# Mutating a nanobody against an ATP-cone domain-containing protein

The starting design was a 124-residue nanobody that sat against a mostly helical surface of its target, an ATP-cone domain-containing protein from Katanobacteria. All structures and effects on binding described here were computed, not measured.

Target (possibly a single domain of the protein): MIIVKRKGHTEEYNPQKLYASVYAACLSAGESEEKAEEAAEAVTGQLTPWIREQEEVSSGAIARQAMAALTKRSPKAAFLYENHRDLS

Starting nanobody: QVQLQESGGGLVQAGGSLRLSCAASGRTDSIFAMGWFRQAPGKEREFVAAVLWDIGITYYADSVKGRFTISRDNAKNTVFLQMNSLKPEDTAVYYCAGSTRQSSLRRAEVYDYWGKGTQVTVSS

A model of the two together, with the target as the first chain:
């Protein structure tokens, strides 16, 4: 169990939230659903091993790593990711 | 370790509706996503819909958007596919699938668990 610290709260790491957040950022940048899925898979797959090496990690640290990974694929999506909320 | 059982298939007239169910049992705490796929005779298995198990975010193939709705009931470990405005081209065996991997939800090969399938036949 890996603890994510977020503004004075803690929660267990859930890769589904990261996947959905990256996906939404890509759609907001105008990318196709196929590209959004590819990016979400790649970013989540890249970060999850790193996150699981930690006993705890901040949501800010996760966000910075996700933005860095996403920038290689879509700079616009990376910018929008910073301001994205996980809503459906 | 995860077993999936579909139900709800059958014969329906074009324009009609069906509701498919998929009951999951076993080690369901490891599920990342559940999905529905379909396979018509002579065709490749194709993506229909998926849901992220814990958080409920849904994804659809373009061909079914606005007509089909995937949903889940975590208390019952069950996934549903409400199929409205059915067309003859929706005729297929529908498969429930589960993935424990953080991968593309539209690709069948990333799903680790599969049900036996349920036949949906839409008459014109």
């Amino acid at each position: 169990m890996i603890i994510v610290k977020r503004k004075g709260h803690t929660e267990e790491y859930n890769p589904q939230k990261l996947y959905a957040s990256v996906y939404a950022a890509c759609l907001s940048a105008g990318e196709s659903e196929e590209k959004a899925e590819e990016a979400a898979e790649a970013v989540t797959g890249q970060l999850t091993p790193w996150i699981r090496e930690q006993e705890e990690v901040s949501s800010g640290a996760i966000a910075r790593q996700a933005m860095a990974a996403l920038t290689k694929r879509s700079p616009k999506a990376a910018f929008l990711y910073e301001n994205h909320r996980d809503l459906s | 370790q995860v077993q999936l059982q579909e139900s709800g298939g059958g014969l329906v007239q074009a324009g009609g509706s069906l509701r498919l169910s998929c009951a999951a049992s076993g080690r369901t705490d490891s599920i990342f996503a559940m999905g529905w796929f379909r396979q018509a005779p002579g065709k490749e298995r194709e993506f229909v819909a998926a849901v992220l198990w814990d958080i409920g975010i849904t994804y659809y193939a373009d061909s079914v958007k606005g007509r089909f709705t995937i949903s889940r009931d975590n208390a019952k470990n069950t996934v549903f596919l409400q199929m409205n405005s059915l067309k003859p081209e929706d005729t297929a065996v529908y498969y429930c699938a589960g993935s424990t991997r953080q991968s593309s939800l539209r690709r069948a090969e990333v799903y680790d668990y599969w049900g036996k399938g349920t036949q949906v036949t839409v008459s014109s």

Residues are numbered sequentially along each chain, not by an antibody scheme. The binder's CDR1 and CDR2 loops gathered around target Gln16, with CDR2 extending to Tyr19 and Tyr23. CDR3 reached the acidic target residues Glu33, Glu37 and Glu41, while framework Lys65 formed a salt bridge with Glu33. Each new design was made from the best one so far, the incumbent, and compared with it.

## Design 1: Arg106 to Ile

Binder Arg106, in CDR3, formed salt bridges with target Glu33 and Glu37. The binder bearing Ile here was predicted to underperform the incumbent. It could not be placed reliably on the target, plausibly because a hydrocarbon side chain offers carboxylates neither charge nor hydrogen bonds.

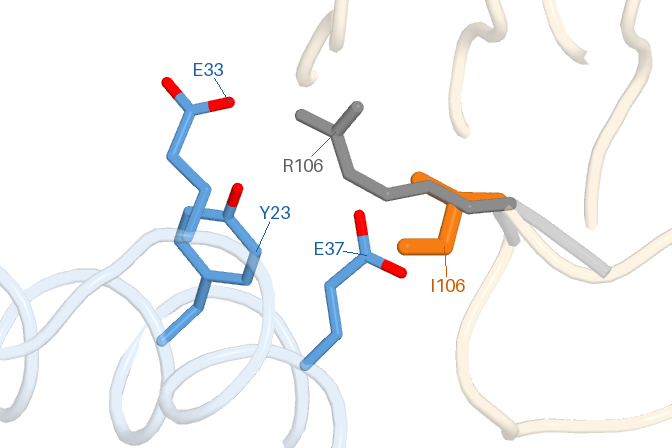
Arg106 to Ile, overlaid on the earlier pose near target Glu33 and Glu37, with the old side chain gray, the new one orange and target residues blue. Each close-up shows one of several predicted models, with close polar atoms joined by dashes; the discussion ignores those that don't recur across predictions.

## Design 2: Tyr59 to Glu

Binder Tyr59, in CDR2, rested against target Tyr23. Replacing it with Glu probably impaired binding, according to the prediction. The modelled complex became uncertain. Losing ring-to-ring contact may explain this, and a negative charge near the target's glutamates could have added to the cost.

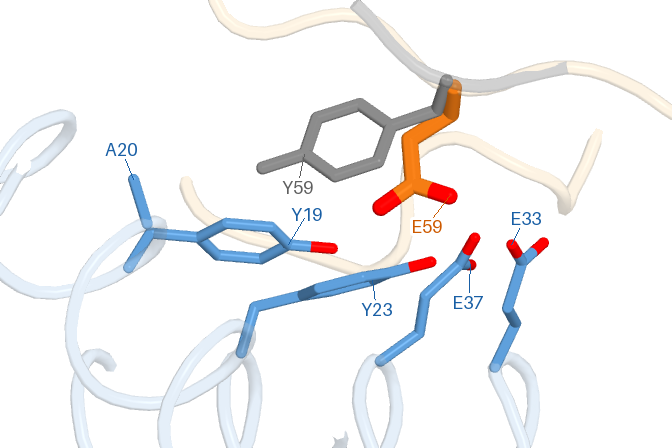
Tyr59 to Glu, overlaid on the earlier pose near target Tyr19, Tyr23 and Glu37.

## Design 3: Leu105 to Val

Binder Leu105, in CDR3, touched target Tyr19 and made a backbone hydrogen bond to Glu37. It was shortened to Val. What followed was a large predicted enhancement of binding, and this design became the incumbent.

Val105 still touched Tyr19, and its backbone now bonded to that residue instead of Glu37. Elsewhere, binder Asp62 no longer lay close to the like-charged target Glu33, and binder Phe32 lost a backbone hydrogen bond to Gln16. The β-branched side chain may have reseated the loop, although these changes do not readily explain so large a gain.

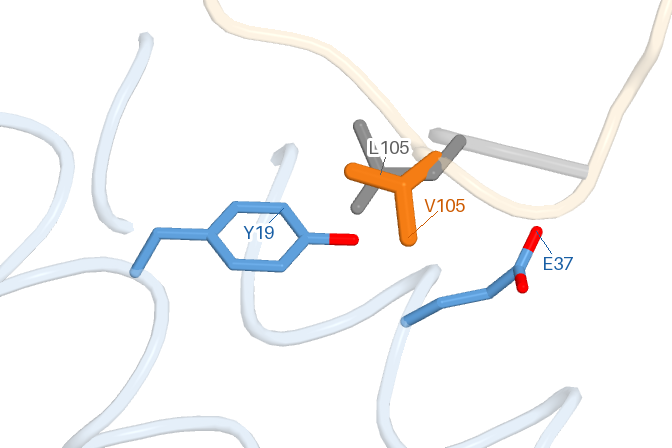
Leu105 to Val, with target Tyr19 and Glu37.

## Design 4: Asp54 to Tyr and Gln102 to Glu

Binder Asp54, in CDR2, hydrogen-bonded to target Asn14 and Gln16. Gln102, in CDR3, touched target Pro15 and hydrogen-bonded to Thr48. Relative to the incumbent, Tyr54 with Glu102 seemed strongly to disfavor the modelled complex. No dependable pose emerged. The ring could have disrupted a compact polar network, or the new charge could have been unwelcome on an acidic target.

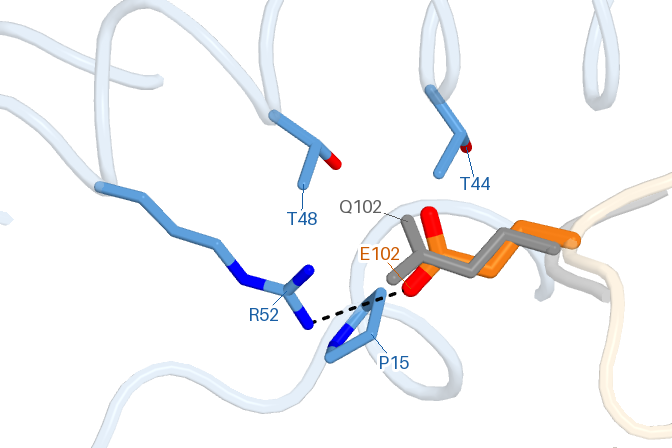
Gln102 to Glu, with target Pro15, Thr44 and Thr48.

## Design 5: Ser103 to Leu and Val110 to Thr

In CDR3, binder Ser103 lay against target Glu41, whereas Val110 had no persistent target contact. The binder bearing Leu103 and Thr110 outperformed the incumbent in the prediction and replaced it.

Leu103 met target Pro15 and Tyr19, whose rings suit a nonpolar side chain, while Thr110 stayed out of the interface. Binder Ser104 gained a hydrogen bond to Glu41. Binder Phe32 and Gln102 left Pro15, and Gln102 lost its bond to Thr48. Leu103 was the likelier contributor, but neither mutation was tested alone.

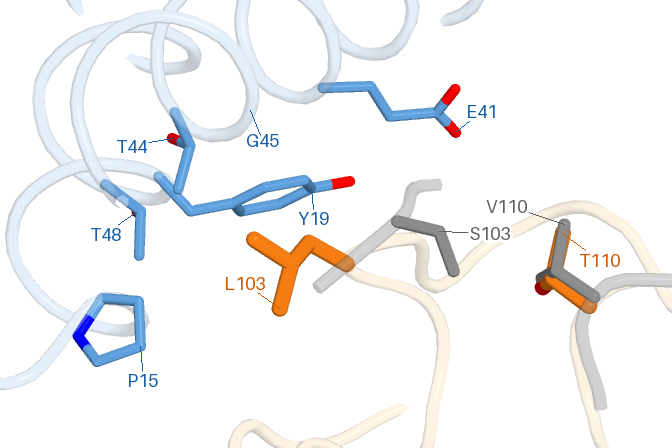
Ser103 to Leu and Val110 to Thr, with target Pro15, Tyr19 and Glu41.

## Design 6: Tyr59 to Leu

Binder Tyr59 still leaned on target Tyr23. Mutation to Leu probably weakened the computed binding severely. The binder's position was left unresolved. Since both Glu and Leu had fared poorly, the site appeared to need something more specific than hydrophobicity, perhaps the flat face of a ring.

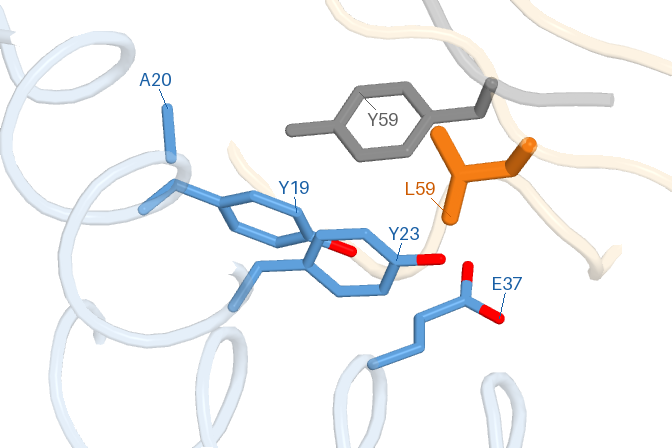
Tyr59 to Leu, with target Tyr19, Ala20 and Tyr23.

## Design 7: Leu103 to Ser and Ser104 to Gly

Binder Leu103 touched target Pro15 and Tyr19, and Ser104 hydrogen-bonded to Glu37 and Glu41. They were changed to Ser and Gly, respectively. The predicted consequence was impaired binding.

Ser103 returned to Glu41, and Gly104 only grazed the target. Some other contacts reappeared, but binder Asp54 lost its bond to Asn14 and Ile57 left Ala20. Less side-chain contact and a more flexible loop were both plausible causes.

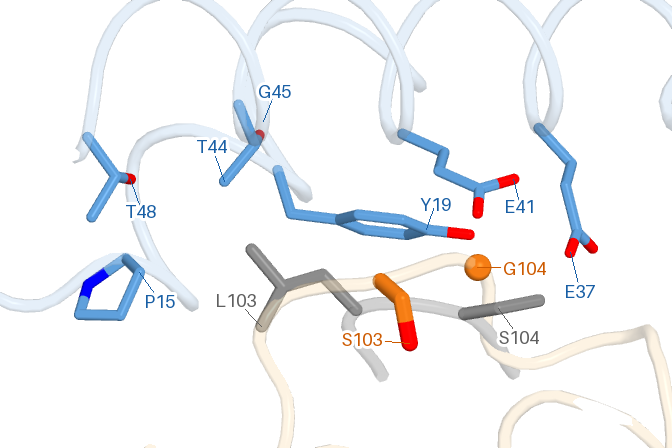
Leu103 to Ser and Ser104 to Gly, with target Pro15, Tyr19, Glu37 and Glu41.

## Design 8: Ile57 to Phe and Arg107 to Tyr

Binder Ile57, in CDR2, touched target Ala20, and Arg107, in CDR3, formed a salt bridge with Glu41. Compared with the incumbent, Phe57 with Tyr107 appeared to make the predicted complex much less favorable. No arrangement could be trusted. Crowding near Ala20 or the loss of a positive charge could have been responsible.

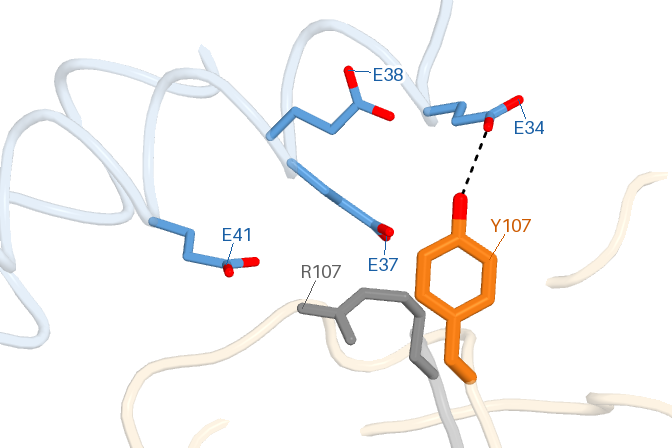
Arg107 to Tyr, with target Glu34, Glu37, Glu38 and Glu41.

## Design 9: Ile57 to Met

Binder Ile57, the contact with target Ala20, was next mutated alone. The binder bearing Met57 was predicted to fall far below the incumbent. Met still reached Ala20, although binder Val105 lost a backbone hydrogen bond to Glu37 that the incumbent had regained. The contacts did not account for so large a drop; Ile's rigid branching may have helped to shape CDR2.

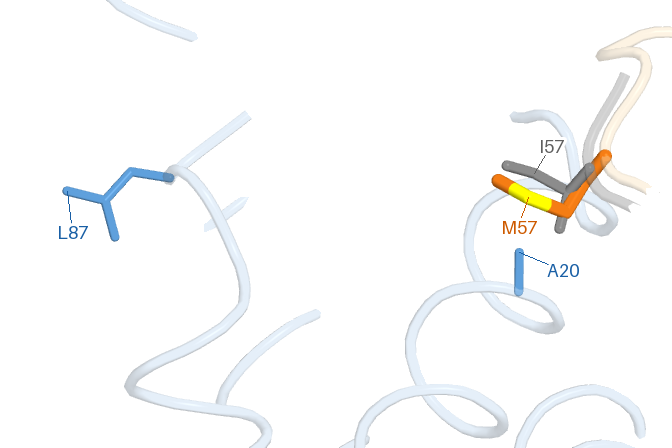
Ile57 to Met, with target Ala20 and Leu87.

## Design 10: Phe32 to Ile and Asp54 to Lys

Binder Phe32, in CDR1, now only brushed target Gln16, while Asp54 bonded to Asn14 and Gln16. Introducing Ile32 and Lys54 probably did great harm to the modelled binding. The pose was uncertain. Lys cannot accept hydrogen bonds through its side chain as Asp does, which may have mattered, though the effect of Ile32 could not be separated.

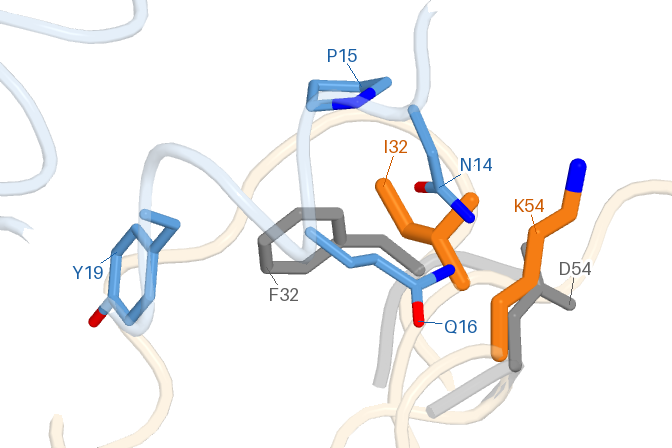
Asp54 to Lys and Phe32 to Ile, overlaid on the earlier pose near target Asn14, Pro15 and Gln16.

## Design 11: Val105 to Ala and Arg106 to Lys

Binder Val105 touched target Tyr19, while Arg106 formed a salt bridge with Glu33 and a hydrogen bond to Tyr23. Both made backbone bonds to Glu37. They became Ala and Lys, respectively. What followed was a large predicted impairment, with no well-defined complex. Retaining the charge was not enough here: Lys lacks Arg's broad hydrogen-bonding group, and Ala may also have left too little surface against Tyr19.

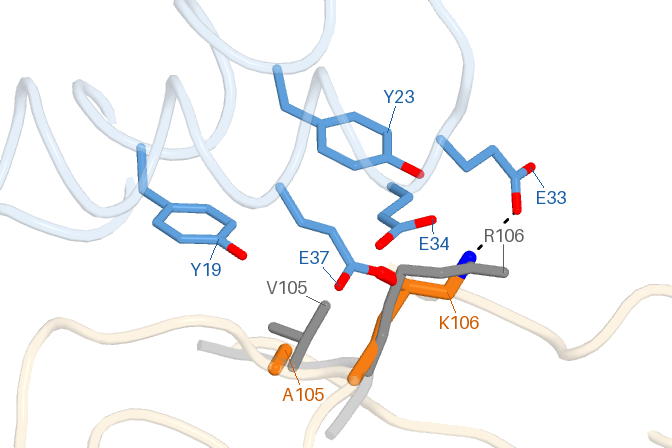
Arg106 to Lys and Val105 to Ala, with target Tyr19, Tyr23, Glu33 and Glu37.

## Design 12: Ser104 to Leu and Val105 to Tyr

Binder Ser104 hydrogen-bonded to target Glu37 and Glu41, and Val105 lay against Tyr19. Relative to the incumbent, Leu104 with Tyr105 seemed to favor complex formation in the prediction, and both were carried forward.

Leu104 lay along Glu37, Glu38 and Glu41, presumably against the nonpolar stems of their side chains. Tyr105 touched and hydrogen-bonded to Tyr23 while keeping the backbone bond to Glu37. Binder Phe32 regained Pro15, and Leu52 and Gln102 reached Tyr19, whereas Ile57 left Ala20 and Arg107 left Glu41. Broader contact may have outweighed the lost polar bonds, but the credit belonged to the pair.

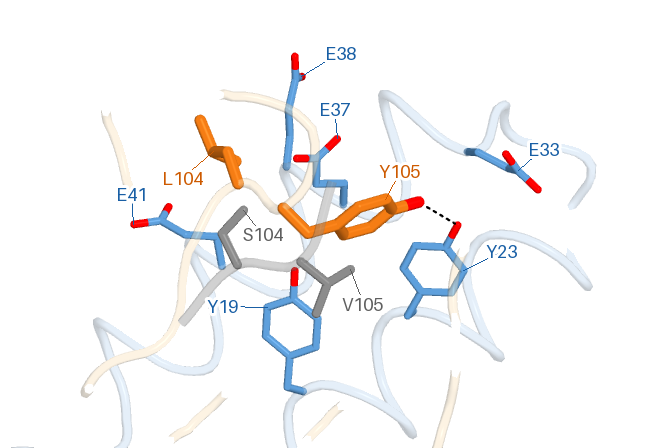
Val105 to Tyr and Ser104 to Leu, with target Tyr23, Glu37, Glu38 and Glu41.

## Design 13: Arg106 to Tyr

Binder Arg106 now touched target Glu34 as well as forming salt bridges with Glu33 and Glu37. The binder bearing Tyr106 was computed to underperform the incumbent by a wide margin. It found no convincing placement. As with Ile, an uncharged side chain apparently could not satisfy this acidic cluster.

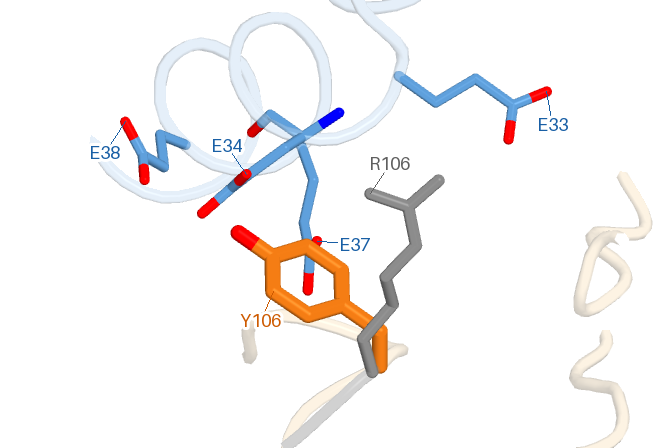
Arg106 to Tyr, overlaid on the earlier pose near target Glu33, Glu34 and Glu37.

## Design 14: Tyr59 to Trp and Gln102 to Arg

Binder Tyr59 contacted target Tyr19 and Tyr23, and Gln102 lay against Tyr19, Glu41, Thr44 and Gly45. Trp59 with Arg102 probably reduced the predicted binding sharply. The complex was poorly defined. Either larger side chain might have crowded its site, despite the retained aromatic character at 59 and the added positive charge near Glu41.

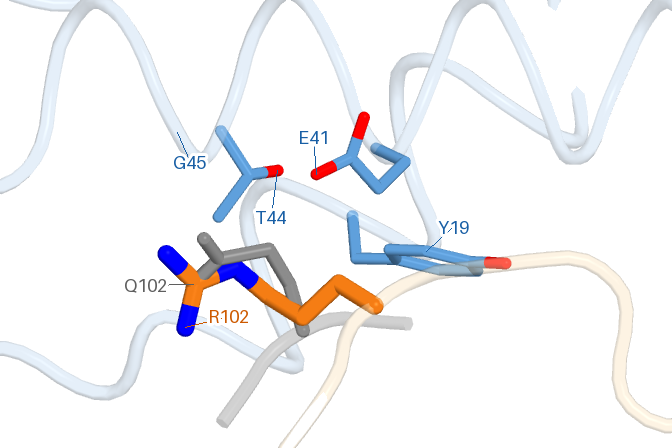
Gln102 to Arg, with target Tyr19, Glu41, Thr44 and Gly45.

## Design 15: Trp53 to Pro and Leu103 to Pro

Binder Trp53, in CDR2, and Leu103 made backbone hydrogen bonds to target Gln16 and Tyr19, respectively. Both were changed to Pro. The computed result was a severe impairment of binding, without a credible pose. Proline lacks an amide hydrogen and restricts the backbone, so it could have distorted either loop.

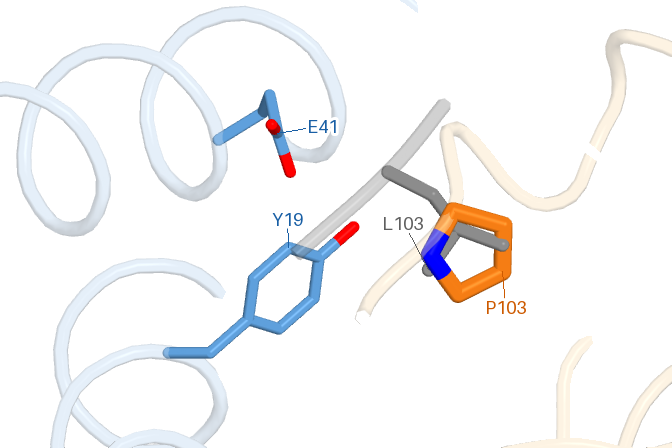
Leu103 to Pro, with target Tyr19 and Glu41.

## Design 16: Ile31 to Val and Leu103 to Lys

Binder Ile31, in CDR1, made only glancing contact with target Gln16, and the Leu103 backbone bonded to Tyr19. Against the incumbent, Val31 with Lys103 seemed to disfavor the modelled complex greatly. The binder's placement was doubtful. The earlier contacts offered no clear explanation, although a charge beside the Tyr19 ring may have been costly.

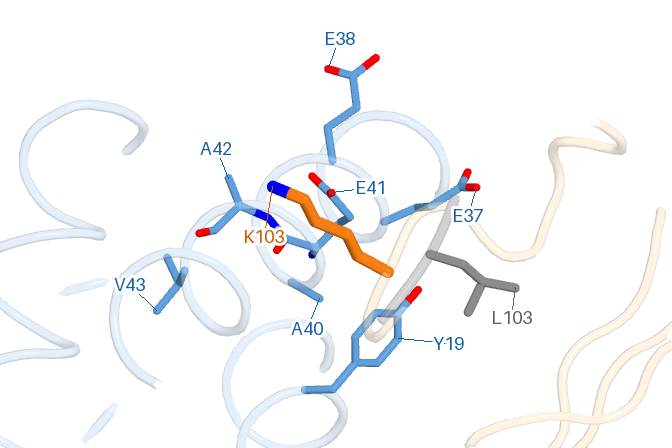
Leu103 to Lys, overlaid on the earlier pose near target Tyr19, Glu37 and Glu41.

## Design 17: Leu52 to Tyr and Ile55 to Phe

In CDR2, binder Leu52 touched target Gln16 and Tyr19, and Ile55 touched Gln16 and Lys17. The binder bearing Tyr52 and Phe55 was predicted to trail the incumbent badly. No reliable complex was obtained, possibly because one or both rings were too bulky for the space around Gln16.

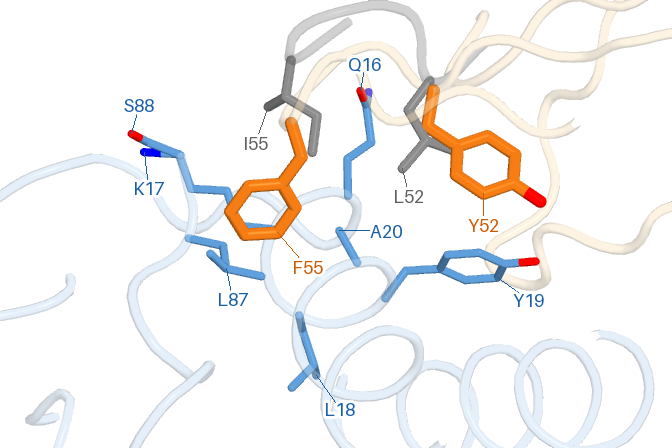
Ile55 to Phe and Leu52 to Tyr, overlaid on the earlier pose near target Gln16, Lys17 and Tyr19.

## Design 18: Ile55 to Arg and Leu103 to Ile

Binder Ile55 rested on target Gln16 and Lys17, while Leu103 bonded through its backbone to Tyr19. Arg55 with Ile103 probably caused a large loss of computed binding. The pose was again unresolved. Arg may have been repelled by Lys17, or branching close to the backbone at 103 may have strained CDR3.

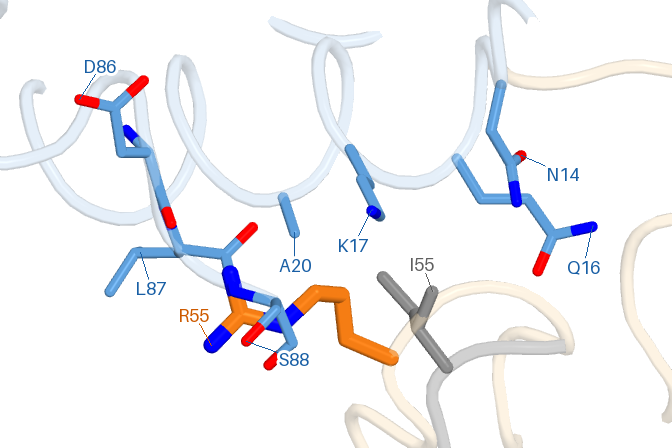
Ile55 to Arg, overlaid on the earlier pose near target Gln16 and Lys17.

## The best design and what the predictions favored

Design 12 was the best overall, with a confidently modelled interface and predicted binding far better than that of the start. It carried Ser103 to Leu, Ser104 to Leu, Leu105 to Tyr (by way of Val) and Val110 to Thr.

Final nanobody: QVQLQESGGGLVQAGGSLRLSCAASGRTDSIFAMGWFRQAPGKEREFVAAVLWDIGITYYADSVKGRFTISRDNAKNTVFLQMNSLKPEDTAVYYCAGSTRQLLYRRAETYDYWGKGTQVTVSS

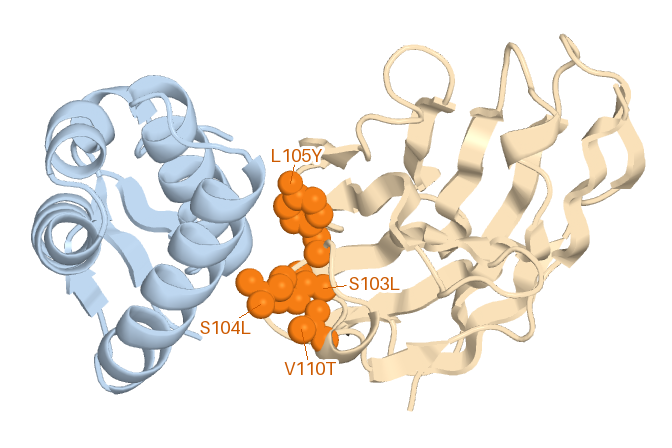
The whole final complex, with the target pale blue, the binder pale orange and side chains that differ from the start as orange spheres.

The predictions favored positive charge facing the target's glutamates. Binder Arg106, paired with Glu33 and Glu37, had the strongest support. Arg107 met Glu34 and Glu38, and Lys65 met Glu33.

At target Tyr19 and Tyr23, they favored aromatic and nonpolar partners: binder Tyr59, together with Leu103 and Tyr105 in CDR3. Neighboring Leu104 showed that a nonpolar side chain could also lie along glutamates, while neutral Gln102 covered the surface toward Thr44 and Gly45.

Around target Asn14, Gln16 and Lys17, they favored keeping the small hydrogen-bond acceptor Asp54, flanked by aliphatic Leu52 and Ile55 and accompanied by Phe32. This evidence came from paired mutations and was therefore less specific.

The clearest changes to avoid were removing the charge at binder position 106, removing the ring at 59 and exchanging Ile57 for Met. Less certainly, the predictions also disfavored added bulk in CDR2, positive charge near target Lys17, and proline where the binder's backbone bonded to the target.